The target is a LytTR family transcriptional regulator from Bacteroidales, possibly a single domain of it. The site addressed by our antibody Fv spans strands, loops and part of a helix.

Target sequence: MKELIFSNSGTELLKIRPEDIIYIEADGNYCCMHLRGGFKQQLWFNRQRFISIISSQLRDEKPTFIVVGRSYIINMAYIFRINPVQSEVVLFDSAAPAQTSLHASQEALNRLKKEILAINQTKDYE

Starting antibody: VH: EVQLVESGGGLVQPGGSLRLSCATSGYTFDKYEMHWMRQAPGKGLEWVAGIKVSSEFTSYADSVKGRFTISVDKSKNTLYLQMNSLRAEDTAVYYCARLLRVKDYGGAGGFDVWGQGTLVTVSS VL: DIQMTQSPSSLSASVGDRVTITCRASQDILNNLNWYQQKPGKAPKLLIYYTDTLQSGVPSRFSGSGSGTDYTLTISSLQPEDFATYYCQQGDIMPLTFGAGTKVEIK

Predicted starting complex, target first:
């Protein structure tokens, strides 16, 4: 199983499987990583460094993570419901007691819907 | 208008304590990170501590860990720095500052609003 | 910790001069480099963030450039109000760190 391995804050090293990352909350300059089971880890860098890390360490044909608006990087495997009219995306983690509801603009969520549908159509033809 | 006003500086003996306050107005306090910087007389700028107001998650420079505590009172839109076990090297002007939120670059920005500073002098 | 090496430590210049200040990070900071101006007795003022984006209200004679570890602040035509100390600061990874400053003085 592939792991992401990166420095967090000078002396701290993180080692984490991509499938254990539900989403990154990036409202502001520095990020919070939300893990399976509701565990949270502060990242001491902005989301551009996280994007750089996943880009360099994950060479998947399909993206594991997707940027949604200014506030989120979401693991696509956990997206359960997208409602642009209500500005809501709902994530489902079977290891957590409750669903996670995230707010994003209607424009961002309409774009997310189109991207997910395009990925599934490509998968169907292969 | 966004305003940050520091207070609570003064003269204190080594080993003493002070609590700095930073009163904020003119913006949604809970949406921002707030930080303390300091500047010793005639010297450069040094980052001291930061807090993400919404989650109250904190970070500290090694030089102040265990002695300083950053905190907020969300109901008063006020940032604090509790400074304990003060040393002569803590003598500085202390600034509170707001971390800019931007759409681009993953939200990266600089400190776009600073207070006027409050002087802390640690001397016997 | 990321060390920021700023040069020169001071310079003398005349009104109208082109001024260049450099900042080197000890590692790649992914363009997360900010510039501040500070006048005596005053708080720092943000000039440029993320390498080259001018903060609102900052005159266009200020510009920034760079990538990786090497960054530059340029004042295209120095004005009397620009005599101050300038600091670079990396915002990429905690702890946040500043350069030692460059004092720009009247010749």
């Amino acid at each position: 199983m592939k792991e992401l391995i990166f420095s967090n804050s000078g002396t701290e090293l993180l080692k984490i499987r991509p499938e254990d990352i539900i989403y990154i909350e990036a409202d502001g300059n520095y990020c919070c990583m939300h893990l399976r089971g509701g565990f949270k880890q502060q990242l001491w860098f902005n989301r551009q460094r996280f994007i750089s890390i996943i880009s360099s360490q994950l060479r998947d044909e399909k993206p594991t993570f997707i940027v949604v608006g200014r506030s989120y990087i979401i693991n696509m495997a956990y997206i359960f419901r997208i409602n642009p009219v209500q500005s809501e995306v709902v994530l489902f983690d079977s290891a957590a007691p409750a669903q996670t509801s995230l707010h994003a603009s209607q424009e961002a969520l309409n774009r997310l819907k189109k991207e997910i549908l395009a990925i599934n159509q490509t998968k169907d033809y292969e | 208008e966004v305003q940050l006003v520091e207070s609570g500086g003064g003269l204190v003996q080594p080993g003493g304590s002070l609590r700095l306050s930073c009163a904020t107005s003119g913006y949604t306090f809970d949406k921002y990170e707030m930080h303390w910087m300091r500047q010793a007389p005639g010297k450069g700028l040094e980052w001291v501590a930061g807090i993400k107001v919404s989650s109250e998650f904190t970070s500290y420079a090694d030089s102040v860990k265990g002695r300083f505590t950053i905190s907020v009172d969300k109901s008063k839109n006020t940032l604090y720095l509790q400074m304990n076990s003060l040393r002569a090297e803590d003598t500085a002007v202390y600034y509170c500052a707001r971390l800019l939120r931007v759409k681009d670059y993953g939200g990266a920005g600089g400190f776009d609003v600073w207070g006027q500073g409050t002087l802390v002098t640690v001397s016997s | 910790d990321i060390q920021m090496t700023q040069s020169p430590s001071s310079l003398s210049a005349s009104v109208g001069d082109r001024v260049t200040i450099t900042c080197r990070a000890s590692q790649d900071i992914l363009n997360n480099l900010n510039w501040y101006q500070q006048k005596p007795g005053k708080a720092p003022k943000l000039l440029i963030y993320y390498t080259d984006t001018l903060q609102s209200g900052v005159p266009s004679r200020f510009s920034g450039s760079g990538s990786g570890t090497d960054y530059t602040l340029t004042i295209s035509s120095l004005q009397p109000e620009d005599f101050a100390t300038y600091y670079c600061q990396q915002g990429d990874i905690m702890p946040l760190t500043f350069g030692a400053g460059t004092k720009v003085e009247i010749k």

Antibody residues carry H: or L: for the heavy or light chain, numbered sequentially along each, while target residues have no prefix. The site includes D27, Y30, C32 and Q42 on strands; G28, N29, W44, F45, N46 and R70 in loops; and helical R47, Q48, R49 and S52. All structures and outcomes here are computed predictions, untested by experiment.

The first mutant, Y to E at position H:105 in CDR-H3, ranks about level with the starting design. The tyrosine only grazes N46 and Q48, and the glutamate only grazes R47 and Q48, so little appears to be gained or lost. The starting design stays.

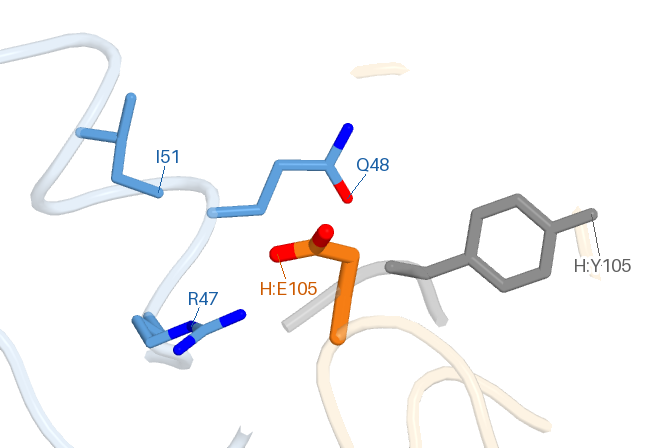
Y to E at H:105 near R47, Q48 and I51, with the old side chain gray, the new one orange and target residues blue. Dashes in these pictures mark polar contacts in a single prediction; the description keeps to bonds found in a majority of the models.

Changing R to Y at position H:101 in the same loop ranks worse. The arginine forms a salt bridge with D27, despite lying near the positive R70. Tyrosine cannot supply that charge, which may explain why this mutant has no reliably predicted placement.

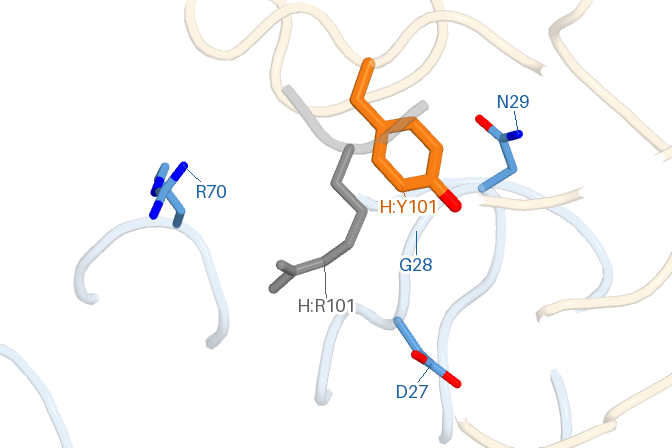
R to Y at H:101, with D27, G28, N29 and R70.

Combining G to N at H:109, Y to G at L:50, M to V at L:94 and L to I at L:96 leaves the ranking essentially unchanged, and none is kept. H:N109 packs against N29 and L:N32 gains a hydrogen bond to N46, while L:50 loses its faint touch on Q48 and L:96 still skims Y30. In CDR-L3, L:V94 loses methionine's packing on Y30 but retains both packing and a backbone hydrogen bond with W44, adding a backbone bond to G10. Gains and losses may cancel.

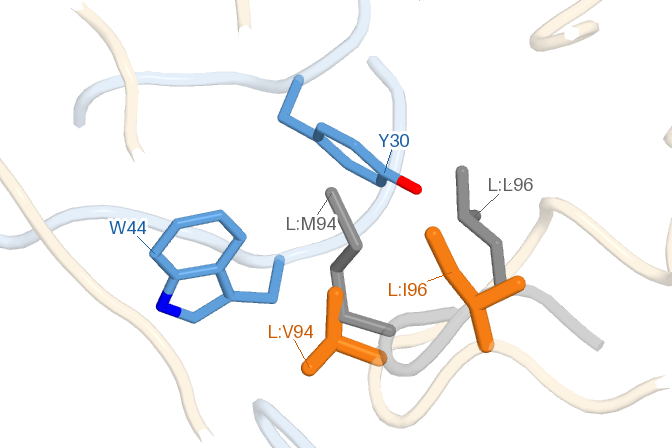
M to V at L:94 and L to I at L:96, with Y30 and W44.

With L to F at position L:30 in CDR-L1, the antibody underperforms in silico. Leucine rests against R49, and a rigid ring may fit less easily there, though the mutant's placement is too uncertain to tell.

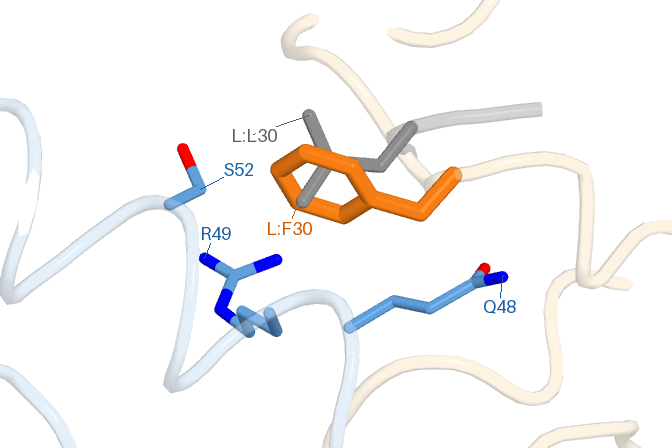
L to F at L:30, with Q48, R49 and S52.

A mutant carrying A to H at H:108, L to Y at L:30, M to W at L:94 and L to D at L:96 ranks far worse. It replaces side chains that pack against R49, Y30 and W44, and enlarges an alanine bordering N29 and N46. No dependable binding arrangement emerges. Added bulk or a new charge beside Y30 could be responsible, but the effects cannot be separated.

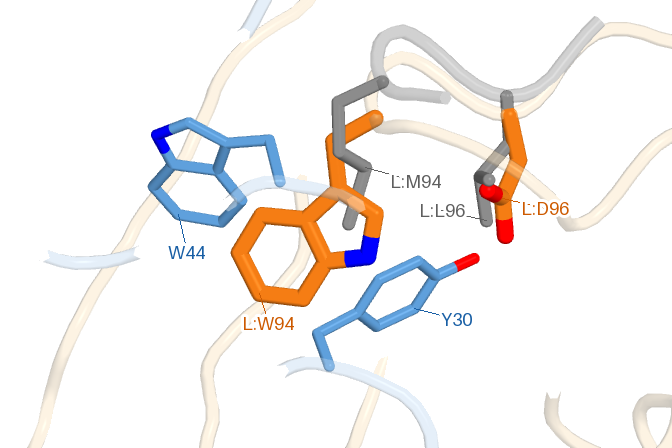
M to W at L:94 and L to D at L:96, overlaid on the earlier design's pose, with Y30 and W44.

On its own, D to Y at position L:92 in CDR-L3 is far inferior by the score. The mutation removes a salt bridge to R49, and the prediction no longer settles on a clear complex. That charge pair looks like an anchor for the light chain.

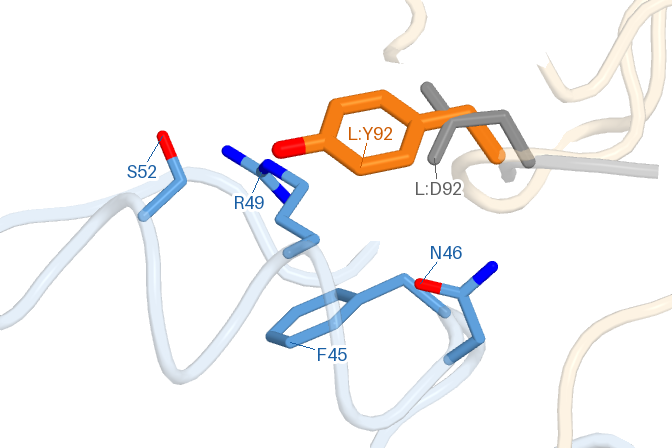
D to Y at L:92, with F45, N46, R49 and S52.

Together, G to L at H:107, I to N at L:29, D to P at L:92 and I to V at L:93 give what is expected to be a much weaker binder. Originally H:G107 brushes G28 and N29, and the light-chain positions all meet R49; the new contacts are uncertain. Losing the L:92 salt bridge again is a plausible cause, although the other mutations may contribute.

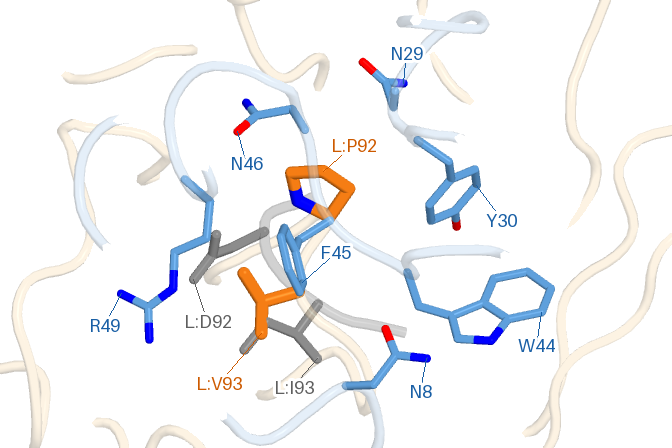
D to P at L:92 and I to V at L:93, with N29, Y30, W44, F45, N46 and R49.

Pairing V to I at H:102 with G to Y at H:109 ranks worse. The original residues lightly touch R70 and N29, respectively. Larger ones might crowd CDR-H3, but the mutant cannot be placed well enough to check.

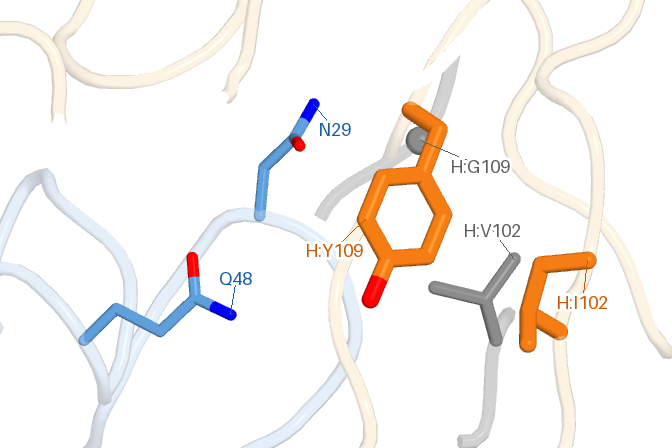
G to Y at H:109 and V to I at H:102, with N29 and Q48.

The mutation K to S at position H:52 in CDR-H2 outperforms the starting design in silico, giving the best design so far. Lysine donates a hydrogen bond to the backbone of D27, whereas serine makes no consistent target contact. The contacts alone do not explain the gain.

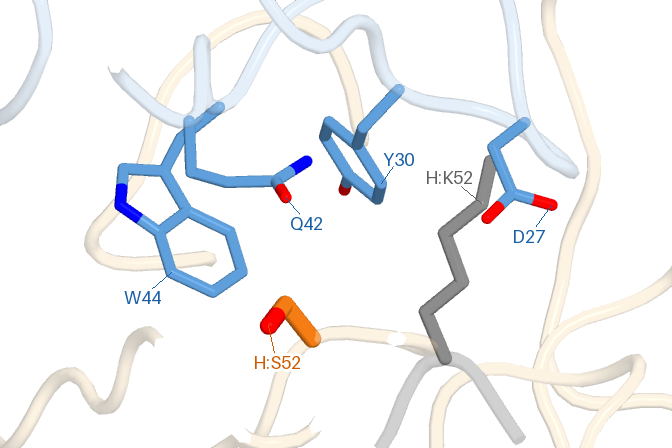
K to S at H:52, with D27, Y30, Q42 and W44.

On that background, G to D at position H:106 ranks better and is kept. Glycine's glancing contacts with A26, G28, N46, R47 and R70 give way to a salt bridge with R70. An acid seems to suit this basic patch, even though the bridge between H:R101 and D27 drops out.

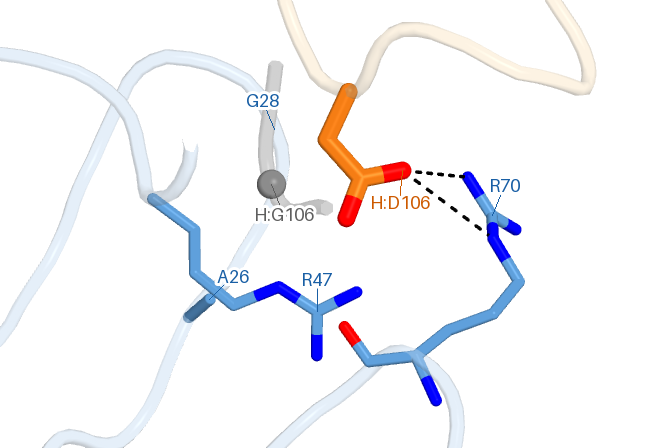
G to D at H:106, with A26, G28, R47 and R70.

Adding V to N at H:53 and L to Q at H:99 is superior by the score, and both carry forward. Position H:53 stays at the fringe of D27, but H:Q99 hydrogen-bonds to N29, which leucine only grazes in the preceding design. The H:D104 backbone also gains a bond to Q48, while some contacts with Y30 and D27 disappear and H:E33 and H:E56 approach the like-charged D27. Pairing an amide with N29 plausibly helps, though it is not tested alone.

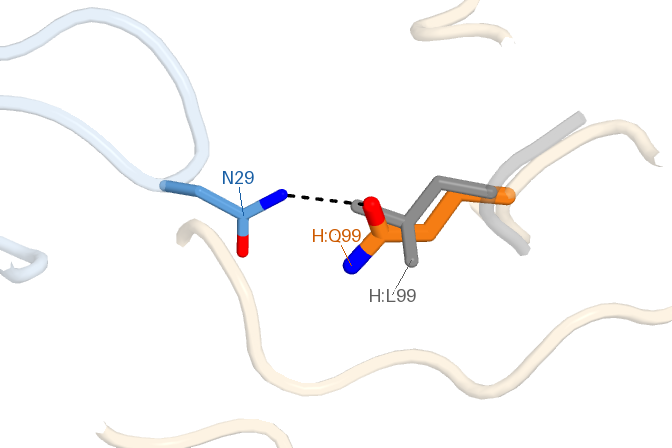
L to Q at H:99, with N29.

The next mutant has D to T at H:104, I to L at L:29, I to V at L:93 and M to Y at L:94, and ranks far worse than the best design so far. The backbone bond from H:104 to Q48 vanishes, as does H:D106 packing on G28. Yet the light-chain replacements keep their predecessors' contacts, and some heavy-chain contacts with Y30 return, so the size of the drop is hard to explain.

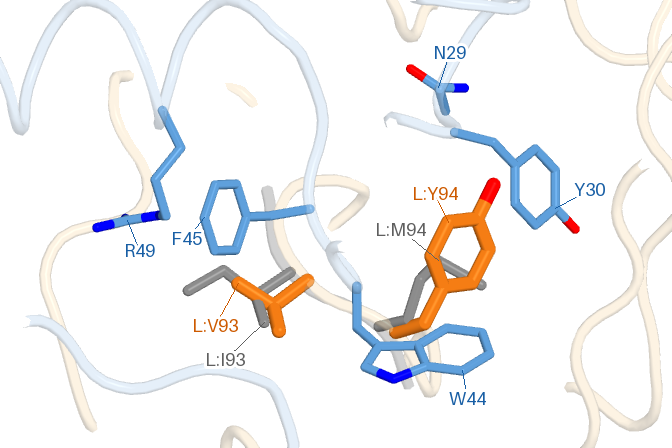
M to Y at L:94 and I to V at L:93, with N29, Y30, W44, F45 and R49.

The combination of R to T at H:101, Y to N at H:105, L to F at L:30 and G to Q at L:91 underperforms in silico. The antibody shifts, with H:T101 against G28 and H:N105 trading tyrosine's packing on Q48 for hydrogen bonds to the backbones of G28, Y30 and R47. L:F30 keeps R49 but loses S52, and L:Q91 just reaches Y30. New hydrogen bonds evidently do not guarantee a better rank.

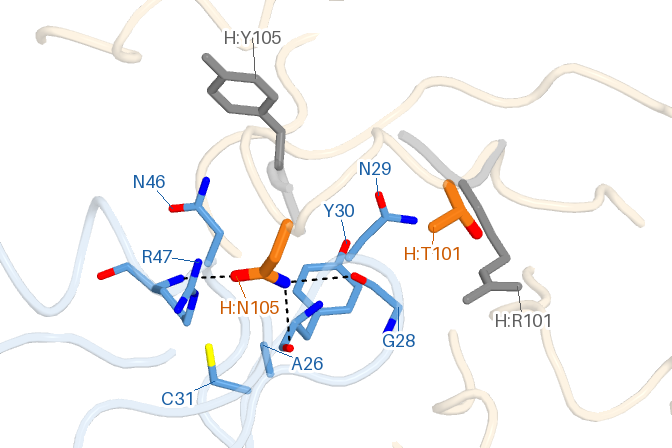
Y to N at H:105 and R to T at H:101, with the old binder overlaid on the new pose beside A26, G28, N29, Y30, N46 and R47.

With N back to V at H:53, A to P at H:108, N to Y at L:32 and G to T at L:91, the design ranks better, and all are kept. Alanine has no persistent contact, whereas H:P108 nestles against G28, N29 and N46. L:Y32 packs against N46 and Q48, where asparagine only skims N46. Positions H:53 and L:91 remain marginal; elsewhere, D27 regains its salt bridge with H:R101 but loses contacts with H:S52 and H:F57. The new rings may fill space along the target's loops, though neither is tested separately.

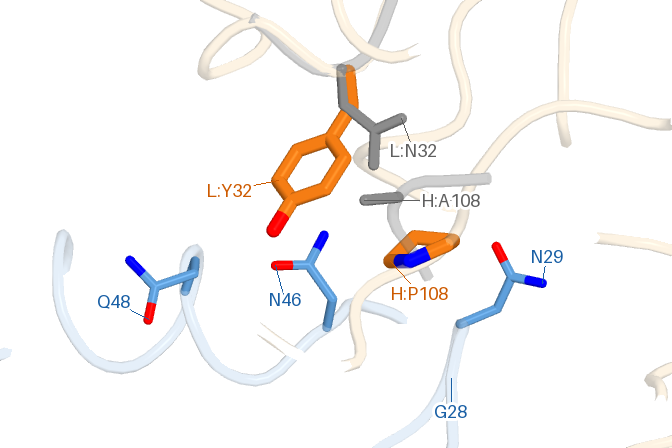
A to P at H:108 and N to Y at L:32, with the old binder overlaid on the new pose beside G28, N29, N46 and Q48.

This is the best design overall, ranking far better than the start, with a confidently predicted interface. Its new residues are H:S52, H:Q99, H:D106, H:P108, L:Y32 and L:T91.

Final antibody: VH: EVQLVESGGGLVQPGGSLRLSCATSGYTFDKYEMHWMRQAPGKGLEWVAGISVSSEFTSYADSVKGRFTISVDKSKNTLYLQMNSLRAEDTAVYYCARQLRVKDYDGPGGFDVWGQGTLVTVSS VL: DIQMTQSPSSLSASVGDRVTITCRASQDILNYLNWYQQKPGKAPKLLIYYTDTLQSGVPSRFSGSGSGTDYTLTISSLQPEDFATYYCQQTDIMPLTFGAGTKVEIK

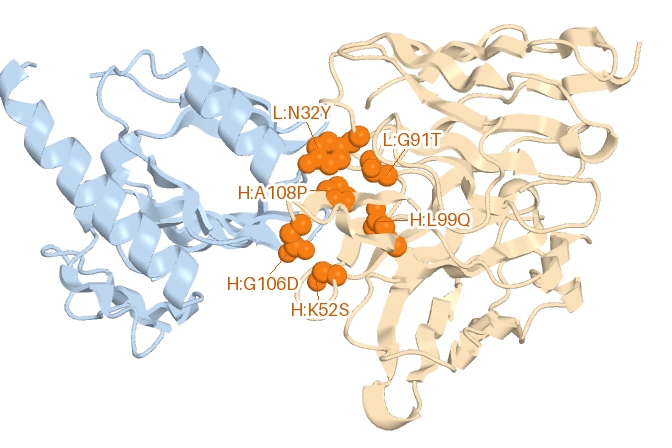
The final complex, with the target pale blue, the binder pale orange and side chains that differ from the start as orange spheres.

For this target, the predictions favor complementary charges: an acid at L:92 for R49, an acid at H:106 beside R70 (a packing contact in the final model), and arginine at H:101 for D27. The aromatic Y30 and W44 patch is covered by H:F57, H:S59 and L:M94, with a small serine preferred over lysine at H:52. Around N29, N46 and Q48, the favored combinations supply an amide at H:99, proline at H:108 and tyrosine at L:32.

The predictions argue most clearly against replacing the acid at L:92, and also against aromatic rings at L:30 or H:101. Large aromatics at L:94 are suspect too, although they appear only alongside other mutations.